Target, a bacterial four helix bundle protein: MANIEIMKQIIRSSGSVGANYIEANEALSKKDFAMRVKICRKEAKESRYWLKLIEVMGEDTEKRRQSLINEATELMKIFGSIVEKVK

Starting antibody Fv: VH: EVKLEESGGGLVQPGRSMKLSCVASGFTSDDPSINWVRQSPEKGLEWIAQINVLDGEVETYYSDSVKGRFTISRDDSKSSVYLQMKNLRSEDMGIYYCTWSEVTMENWGQGTSVTVSS VL: DVVMTQTPLSLPVSLGDQASISCRSSQSLLLLFGFNNLHWYLQKPGQSPKLLIHRASNRASGVPDRFSGSGSGTDFTLKISRVEAEDLGVYFCSQSLQYPLTFGGGTKLELK

Structure prediction before any mutation:
């Protein structure tokens, strides 16, 4: 039960990263672009949070969970760097 | 532009210890990903250890070949990262690079050579 | 561990040629967020590796547009449209998703 609700949040937040990045690429100004990229970072951070809470069994599944946490972590750093460069 | 300088390599006997240093300048990221990568003719490029900093959270990771023997650490006040290597073996020989990354491993030092020989 | 397999091991060229280098991963590098987590590096003789391409197709800062990356999932390609003398060296692919981080064995781009 708890894992099912956590998985729903992961699906929502990870999908939101993609949706907001698509909108960022269509931004008409640097300010609008930066705002959209900040949202991408926030949603990647939320995805990372939920991924750290999900309970998994077995070494292979734990490696997969860690890989997804790493992907979210790298995206947070990328989006953060993009925001800093456009200021 | 980021500049990285490794130091502390040299000749060491098997079973002994050595500490490598990496000093970074020219960057302002609060959330670096910092790695040690070694290179040898036998194994090519081999990732060794990472400090991962994100929003004040610090985590460390190690390859299985060095777990329990090597320790990665950071001194923010000196913009430095260290690799403490204990119980060195011949298979630890190689050129050790530090990488200091905001996005991926985009900044590499020139490397410091580690030779393990009796 | 994620195994990265590069082909060819050696690629002799003439200056001005096109060059193409392949990298295959033992697991998909396209995961939750829709990015291909595959990176390309060039190591010139006596130098450390330099990042060329990140996430399959994004050129790093200062990398000329004659370098392009493509592919998805497990199959990736680095192309050089017109080889210059400064492009000679060993090319590595890498992945940064799963610990341990892993590199390909390298492709040496060298003059005929």
């Amino acid at each position: 039960m708890a894992n099912i609700e956590i998985m729903k949040q992961i699906i929502r937040s990870s999908g939101s990263v993609g949706a907001n990045y698509i909108e960022a690429n269509e931004a008409l100004s640097k300010k609008d672009f930066a705002m959209r990229v900040k949202i991408c970072r926030k949603e990647a951070k939320e995805s990372r949070y939920w991924l750290k809470l999900i309970e998994v069994m077995g070494e292979d599944t734990e490696k997969r969970r860690q890989s997804l946490i790493n992907e979210a972590t790298e995206l947070m750093k990328i989006f953060g760097s993009i925001v800093e460069k456009v200021k | 532009e980021v500049k990285l300088e490794e130091s502390g390599g040299g000749l060491v006997q098997p079973g002994r210890s050595m500490k490598l240093s990496c000093v970074a300048s020219g960057f302002t990221s609060d959330d670096p990903s910092i790695n040690w990568v070694r290179q040898s003719p036998e194994k090519g490029l081999e990732w060794i250890a990472q400090i991962n900093v994100l929003d004040g959270e610090v985590e460390t990771y190690y390859s299985d070949s060095v777990k329990g023997r090597f320790t990665i650490s950071r001194d923010d006040s000196k913009s430095s990262v260290y690799l403490q290597m204990k119980n060195l073996r011949s298979e630890d020989m190689g050129i050790y690079y530090c990488t200091w990354s905001e996005v991926t491993m985009e900044n590499w030092g020139q490397g410091t050579s580690v030779t393990v020989s009796s | 561990d994620v195994v990265m397999t590069q082909t060819p091991l050696s690629l002799p060229v003439s200056l001005g040629d096109q060059a193409s280098i392949s990298c295959r991963s033992s697991q998909s590098l396209l995961l939750l967020f829709g990015f291909n987590n595959l990176h390309w590096y060039l190591q010139k003789p006596g130098q450390s590796p330099k990042l060329l391409i990140h996430r399959a197709s994004n050129r790093a800062s200062g990398v000329p547009d004659r370098f392009s990356g493509s592919g998805s999932g497990t199959d990736f390609t680095l192309k050089i449209s017109r080889v210059e003398a400064e492009d000679l060296g060993v090319y590595f692919c890498s992945q940064s998703l799963q610990y341990p981080l892993t590199f390909g064995g390298g492709t040496k781009l060298e003059l005929k």

The site is helical. VH lies against R41, R48, K52 and K77, while VL covers a largely nonpolar patch around S14, V17, L68 and L75, along with the acidic E71 and E74. Binder residues are marked VH or VL and numbered sequentially along each chain; unmarked residues are the target's. All structures and binding effects here come from computation, not measurement. Each round alters the best design so far, called the parent.

## Round 1

The changes are VH E57D and VL L97F. VH E57 forms salt bridges with R48 and K52; VL L97 rests on E71, and its backbone hydrogen-bonds to N70. The modeled complex suggests that the pair greatly loosens binding. No reliable pose emerges. Aspartate may be too short to reach its partners, but either change could be responsible.

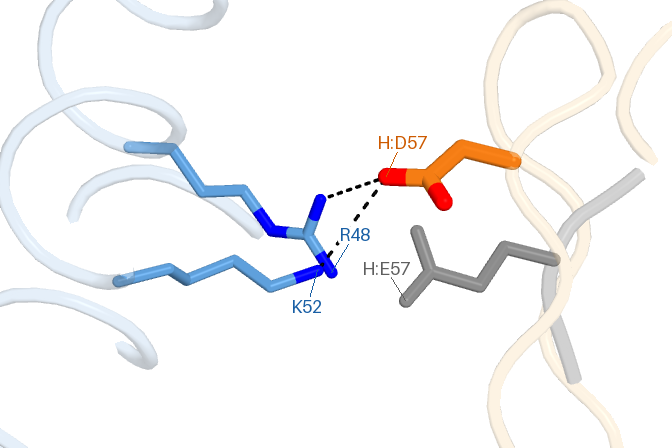
VH E57D near R48 and K52, with the old side chain gray, the new one orange and target residues blue. Throughout, dashed lines are the polar contacts of just the one model drawn; some don't hold up in repeat predictions, and the text doesn't count them.

## Round 2

VH P32Y replaces a proline whose backbone hydrogen-bonds to K77, and VL L97S replaces the leucine on E71. The predicted verdict is reduced binding. The tyrosine finds no lasting partner, and the serine only grazes N70. VH S33 gains a bond to K77, but VH D31 and V53 lose theirs, so a disturbed hold on this lysine may be the cost.

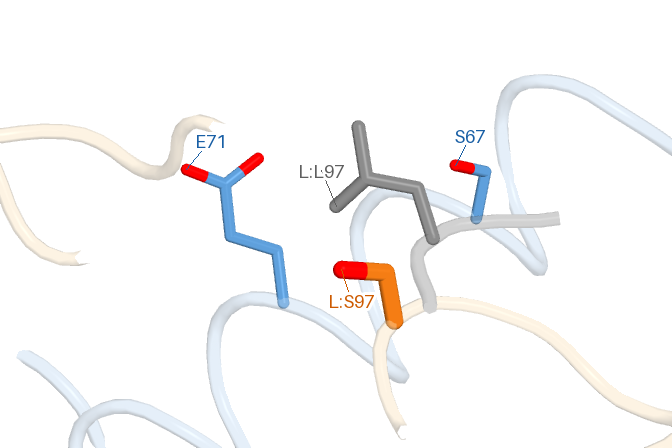
VL L97S with target S67 and E71.

## Round 3

This round makes VL L31M, L32Q and Y99K. The old residues lie against L68, the I10/S14 pair and N70, respectively. Honestly, the mutant looks like a step backward in the prediction. The pose shifts: methionine moves onto E71, E74, L75 and I78, glutamine keeps only a backbone bond to E71, and lysine hydrogen-bonds to N70. These contacts apparently cannot replace the lost packing and the bonds from VH D31 and P32 to K77.

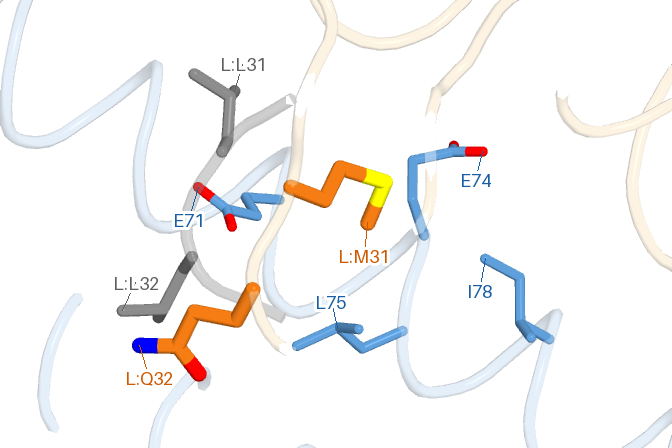
VL L31M and L32Q with E71, E74, L75 and I78, the old binder overlaid on the new pose.

## Round 4

VH D55E lengthens an acid paired with R41 and K45. VL L32V shortens the leucine that touches I10 and S14 and bonds to E71 through its backbone. The model suggests tighter binding, and this becomes the parent. Glutamate keeps both salt bridges, while valine sits on S14 and L68. VL F33 also reaches L68, and VL F35 gains Y21 and F79, so better seating of these rings may explain the gain.

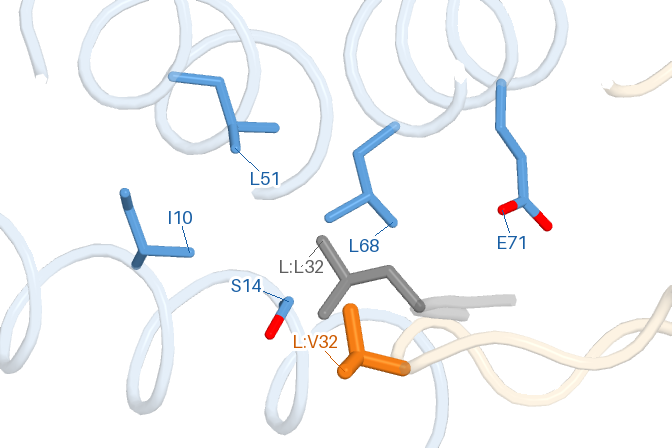
VL L32V among target I10, S14, L68 and E71.

## Round 5

VH S33T alters a serine that brushes K77, and VL L97W a leucine now lying on S67 and E71. The computed verdict is sharply reduced binding. The complex has no dependable pose. Tryptophan may be too bulky here, though the threonine is not tested separately.

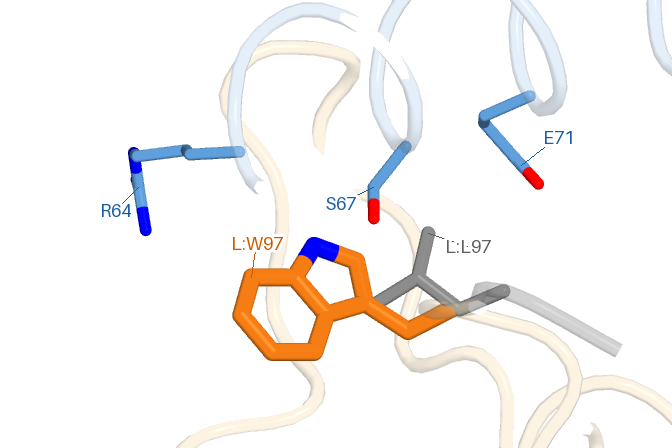
VL L97W near target R64, S67 and E71.

## Round 6

The changes are VH L54Y and VL F33M. VH L54 nestles against R48, T73, M76 and K77; VL F33 fits among S14, V17, S47, L68, E71, A72 and L75. In the model, this mutant looks like a big step backward, with no trustworthy pose. Both positions are well surrounded, so adding a ring at one or removing it at the other could spoil the fit.

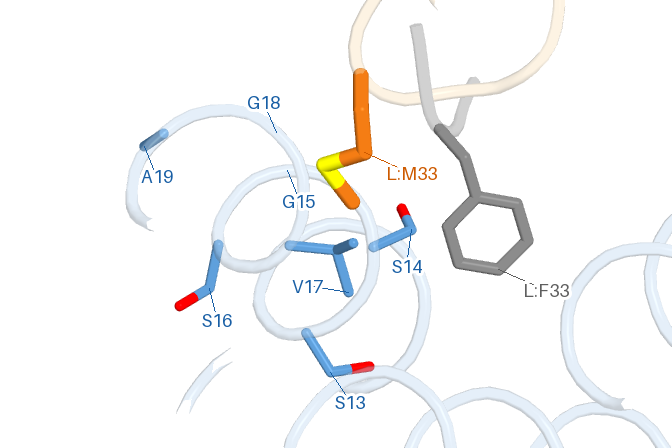
VL F33M beside target residues S13 to A19, overlaid on the parent's pose.

## Round 7

VH D31Y, VH V103R and VL S96R replace residues that touch K77, I78 and, faintly, E74. The modeled result is far looser binding. The pose is too uncertain to show contacts. All three side chains grow, which could crowd the interface, and an arginine near K77 might be repelled.

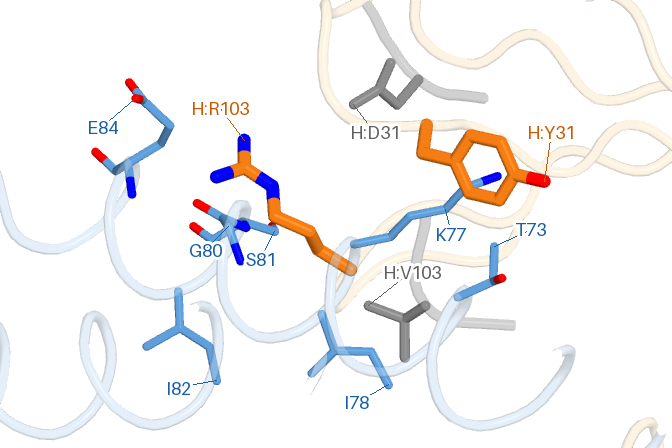
VH D31Y and V103R near K77, I78 and S81, overlaid on the parent's pose.

## Round 8

VH E55D restores the shorter acid facing R41 and K45. With it come VH E102V, replacing a hydrogen-bond partner of S81, and VL L31T, replacing a leucine on L68. The predicted verdict is improved binding, and all three carry forward. Aspartate keeps only R41, but valine lies against K77 and bonds to it through the backbone. Threonine retains L68 and adds a hydrogen bond to E71. Either new contact could account for the gain.

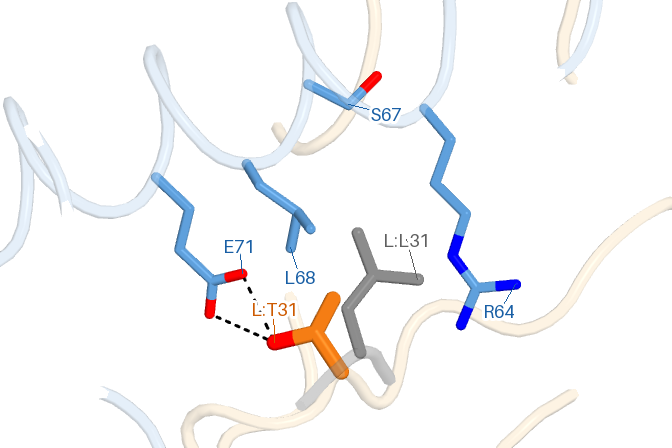
VL L31T with target R64, S67, L68 and E71.

## Round 9

VL V32S changes the valine on S14, and VL L97Y the leucine on S67 and E71. Honestly, the modeled mutant looks much worse. Serine makes only a backbone bond to E71; tyrosine touches S67, with a backbone bond to N70. VL T31 loses L68 and its bond to E71, and VL F33 loses S14, suggesting that CDR-L1 sits less snugly.

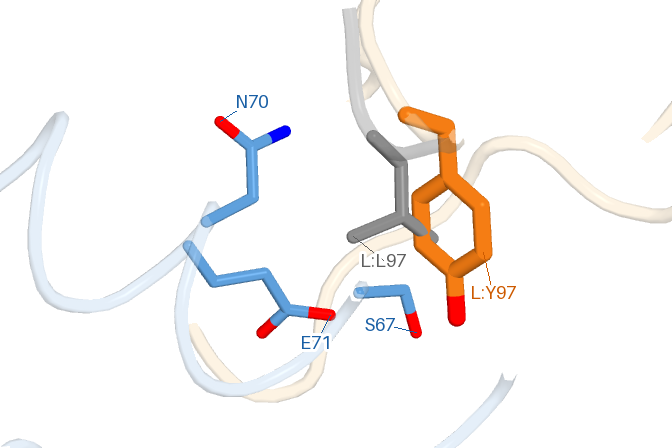
VL L97Y with target S67, N70 and E71.

## Round 10

VH P32T replaces the proline bonded to K77, and VL F33Y adds a hydroxyl to the ring between S14 and L75. The modeled complex suggests essentially unchanged binding, so the parent stays. Threonine keeps the backbone bond. Tyrosine preserves the ring's packing and hydrogen-bonds to S47 and the backbones of G18 and L68. Burying a hydroxyl means stripping away its water, which may cancel the benefit.

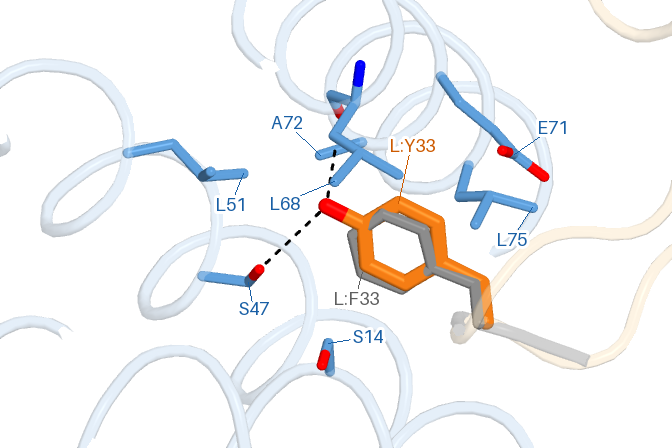
VL F33Y among target S14, S47, L68, E71, A72 and L75.

## Round 11

VL V32L restores leucine beside S14, and VL L97F replaces the leucine on S67 and E71. The computed verdict is improved binding, giving a new parent. Both contacts are light: leucine skims I10, S14, G15 and L68, and phenylalanine skims R64 and S67. The gain may be indirect, since VH Q50 and N52 now hydrogen-bond to N70 and VH E59 pairs with R48. VL L97F also appeared in round 1, which casts suspicion on VH E57D there, although the parents differ.

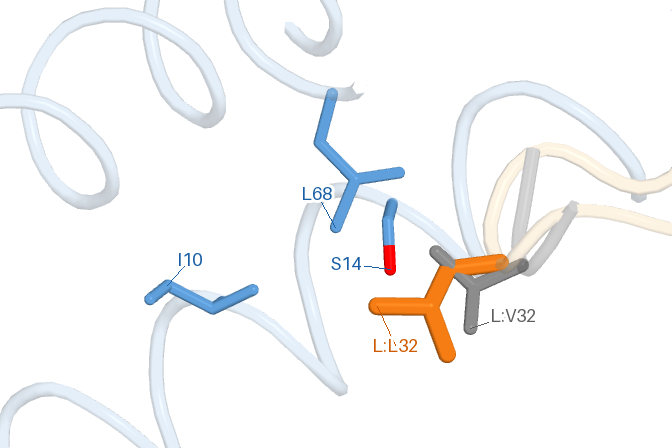
VL V32L with target I10, S14 and L68.

## Round 12

VH D55E lengthens an acid now just within reach of R41, and VL T31I replaces the threonine bonded to E71. The mutant looks like a major step backward in the prediction, and no credible pose emerges. Glutamate was tolerated in round 4, so the lost hydroxyl and added bulk of isoleucine are the likelier causes.

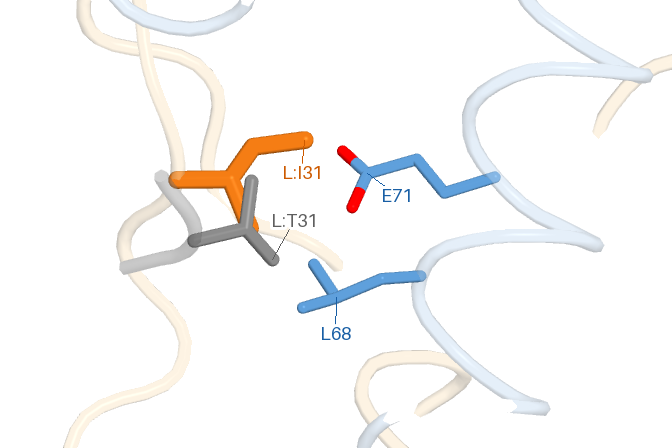
VL T31I near L68 and E71, overlaid on the parent's pose.

## Round 13

VH S33Y and VL F97P replace residues in light contact with K77 and with R64 and S67, respectively. The modeled complex suggests looser binding. Tyrosine lies along E74 and K77 and bonds to the target's backbone, while proline settles on N70 and E71. However, VH Q50 and N52 lose N70, so the new contacts may displace more useful ones.

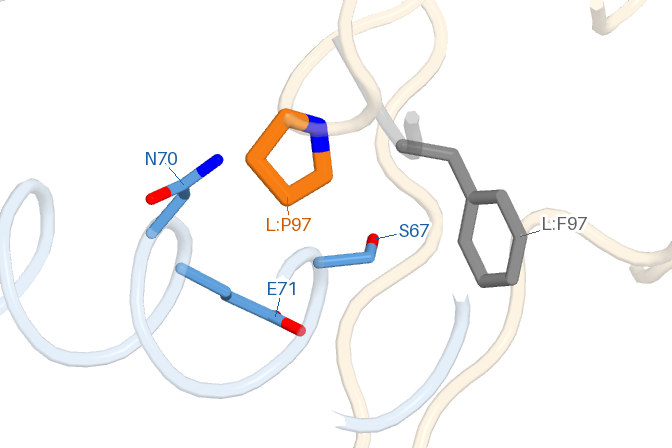
VL F97P with S67, N70 and E71, the old binder overlaid on the new pose.

## Round 14

VH L54W enlarges the leucine on T73, M76 and K77, while VL F33Y revisits the ring between S14 and L75. The predicted verdict is greatly reduced binding. Tyrosine repeats its contacts from round 10. Tryptophan trades K77 for K45, and VH V102 loses its bond to K77. Together with round 6, this suggests that VH 54 accommodates large rings poorly.

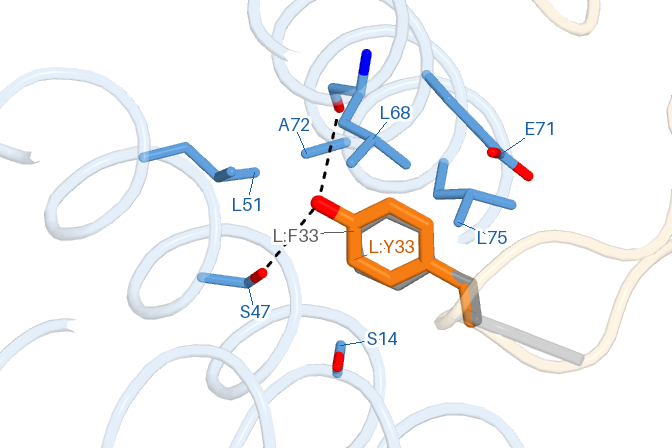
VL F33Y with target S14, S47, L68, E71, A72 and L75.

## Round 15

VL L32N replaces the leucine skimming I10, S14, G15 and L68, and VL F35M the ring on Y21 and L75. Honestly, this mutant looks far weaker in the model. The pose shifts, asparagine bonds to E71, and methionine trades Y21 for I78. VH Q50 and N52 also release N70. As in rounds 3 and 9, a polar VL 32 leaves the S14 patch, which may help unseat the loop.

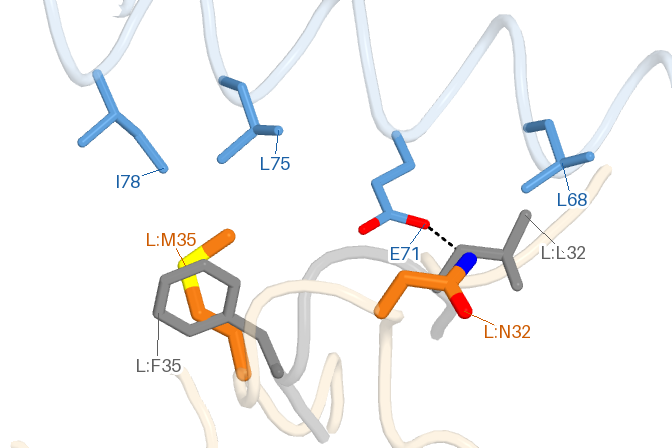
VL F35M and L32N with L68, E71, L75 and I78, the old binder overlaid on the new pose.

## Round 16

The changes are VL N37Q, F97L and Y99L. VL N37 hydrogen-bonds to E71, VL F97 brushes R64 and S67, and VL Y99 covers Q66, S67 and N70. The model suggests much looser binding. Glutamine touches E71 without the bond, VL L97 makes a backbone bond to S67, and VL L99 has no stable contact. VH N52, V53 and L54 also let go of K77, so the damage seems to spread across both chains.

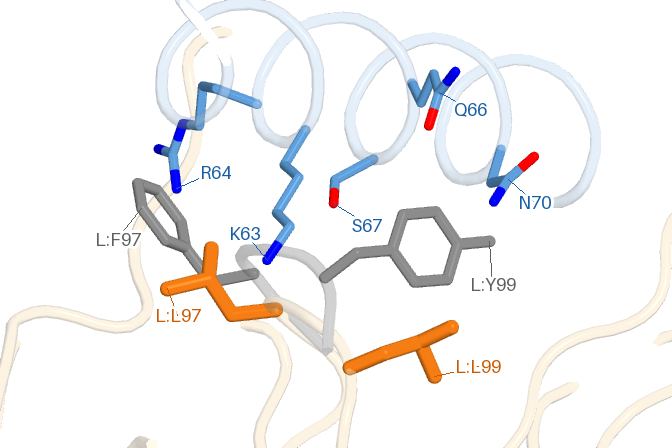
VL Y99L and F97L with target K63, R64, Q66, S67 and N70.

## The final design

The best design comes from round 11 and differs from the start by VH E102V, VL L31T and VL L97F. It is predicted to bind far better, with a confidently modeled interface.

Final sequence: VH: EVKLEESGGGLVQPGRSMKLSCVASGFTSDDPSINWVRQSPEKGLEWIAQINVLDGEVETYYSDSVKGRFTISRDDSKSSVYLQMKNLRSEDMGIYYCTWSVVTMENWGQGTSVTVSS VL: DVVMTQTPLSLPVSLGDQASISCRSSQSLLTLFGFNNLHWYLQKPGQSPKLLIHRASNRASGVPDRFSGSGSGTDFTLKISRVEAEDLGVYFCSQSFQYPLTFGGGTKLELK

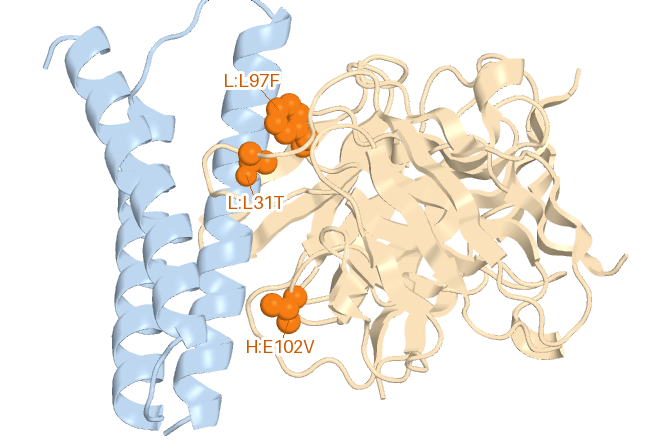
The whole final complex, with the target pale blue, the binder pale orange and side chains that differ from the start as orange spheres.

Because changes always came in groups, individual preferences are inferences. On VL, the predictions favor phenylalanine, or perhaps tyrosine, at 33 between S14 and L75, phenylalanine at 35 against Y21, and leucine or valine at 32. They favor small hydrogen-bond donors facing E71, as with VL T31 and N37, and VL R55 opposite E74. Tyrosine suits VL 99 along Q66 to N70, while phenylalanine at VL 97 depends on its context.

On VH, the predictions favor enclosing K77 with hydrogen bonds and moderate aliphatic side chains at 54, 102 and 103. The amides of VH Q50 and N52 hold N70, and glutamates at VH 57 and 59 meet R48 and K52. They disfavor large rings at VH 54, polar residues at VL 32, and new contacts that come at the expense of the hold on K77, N70 or E71.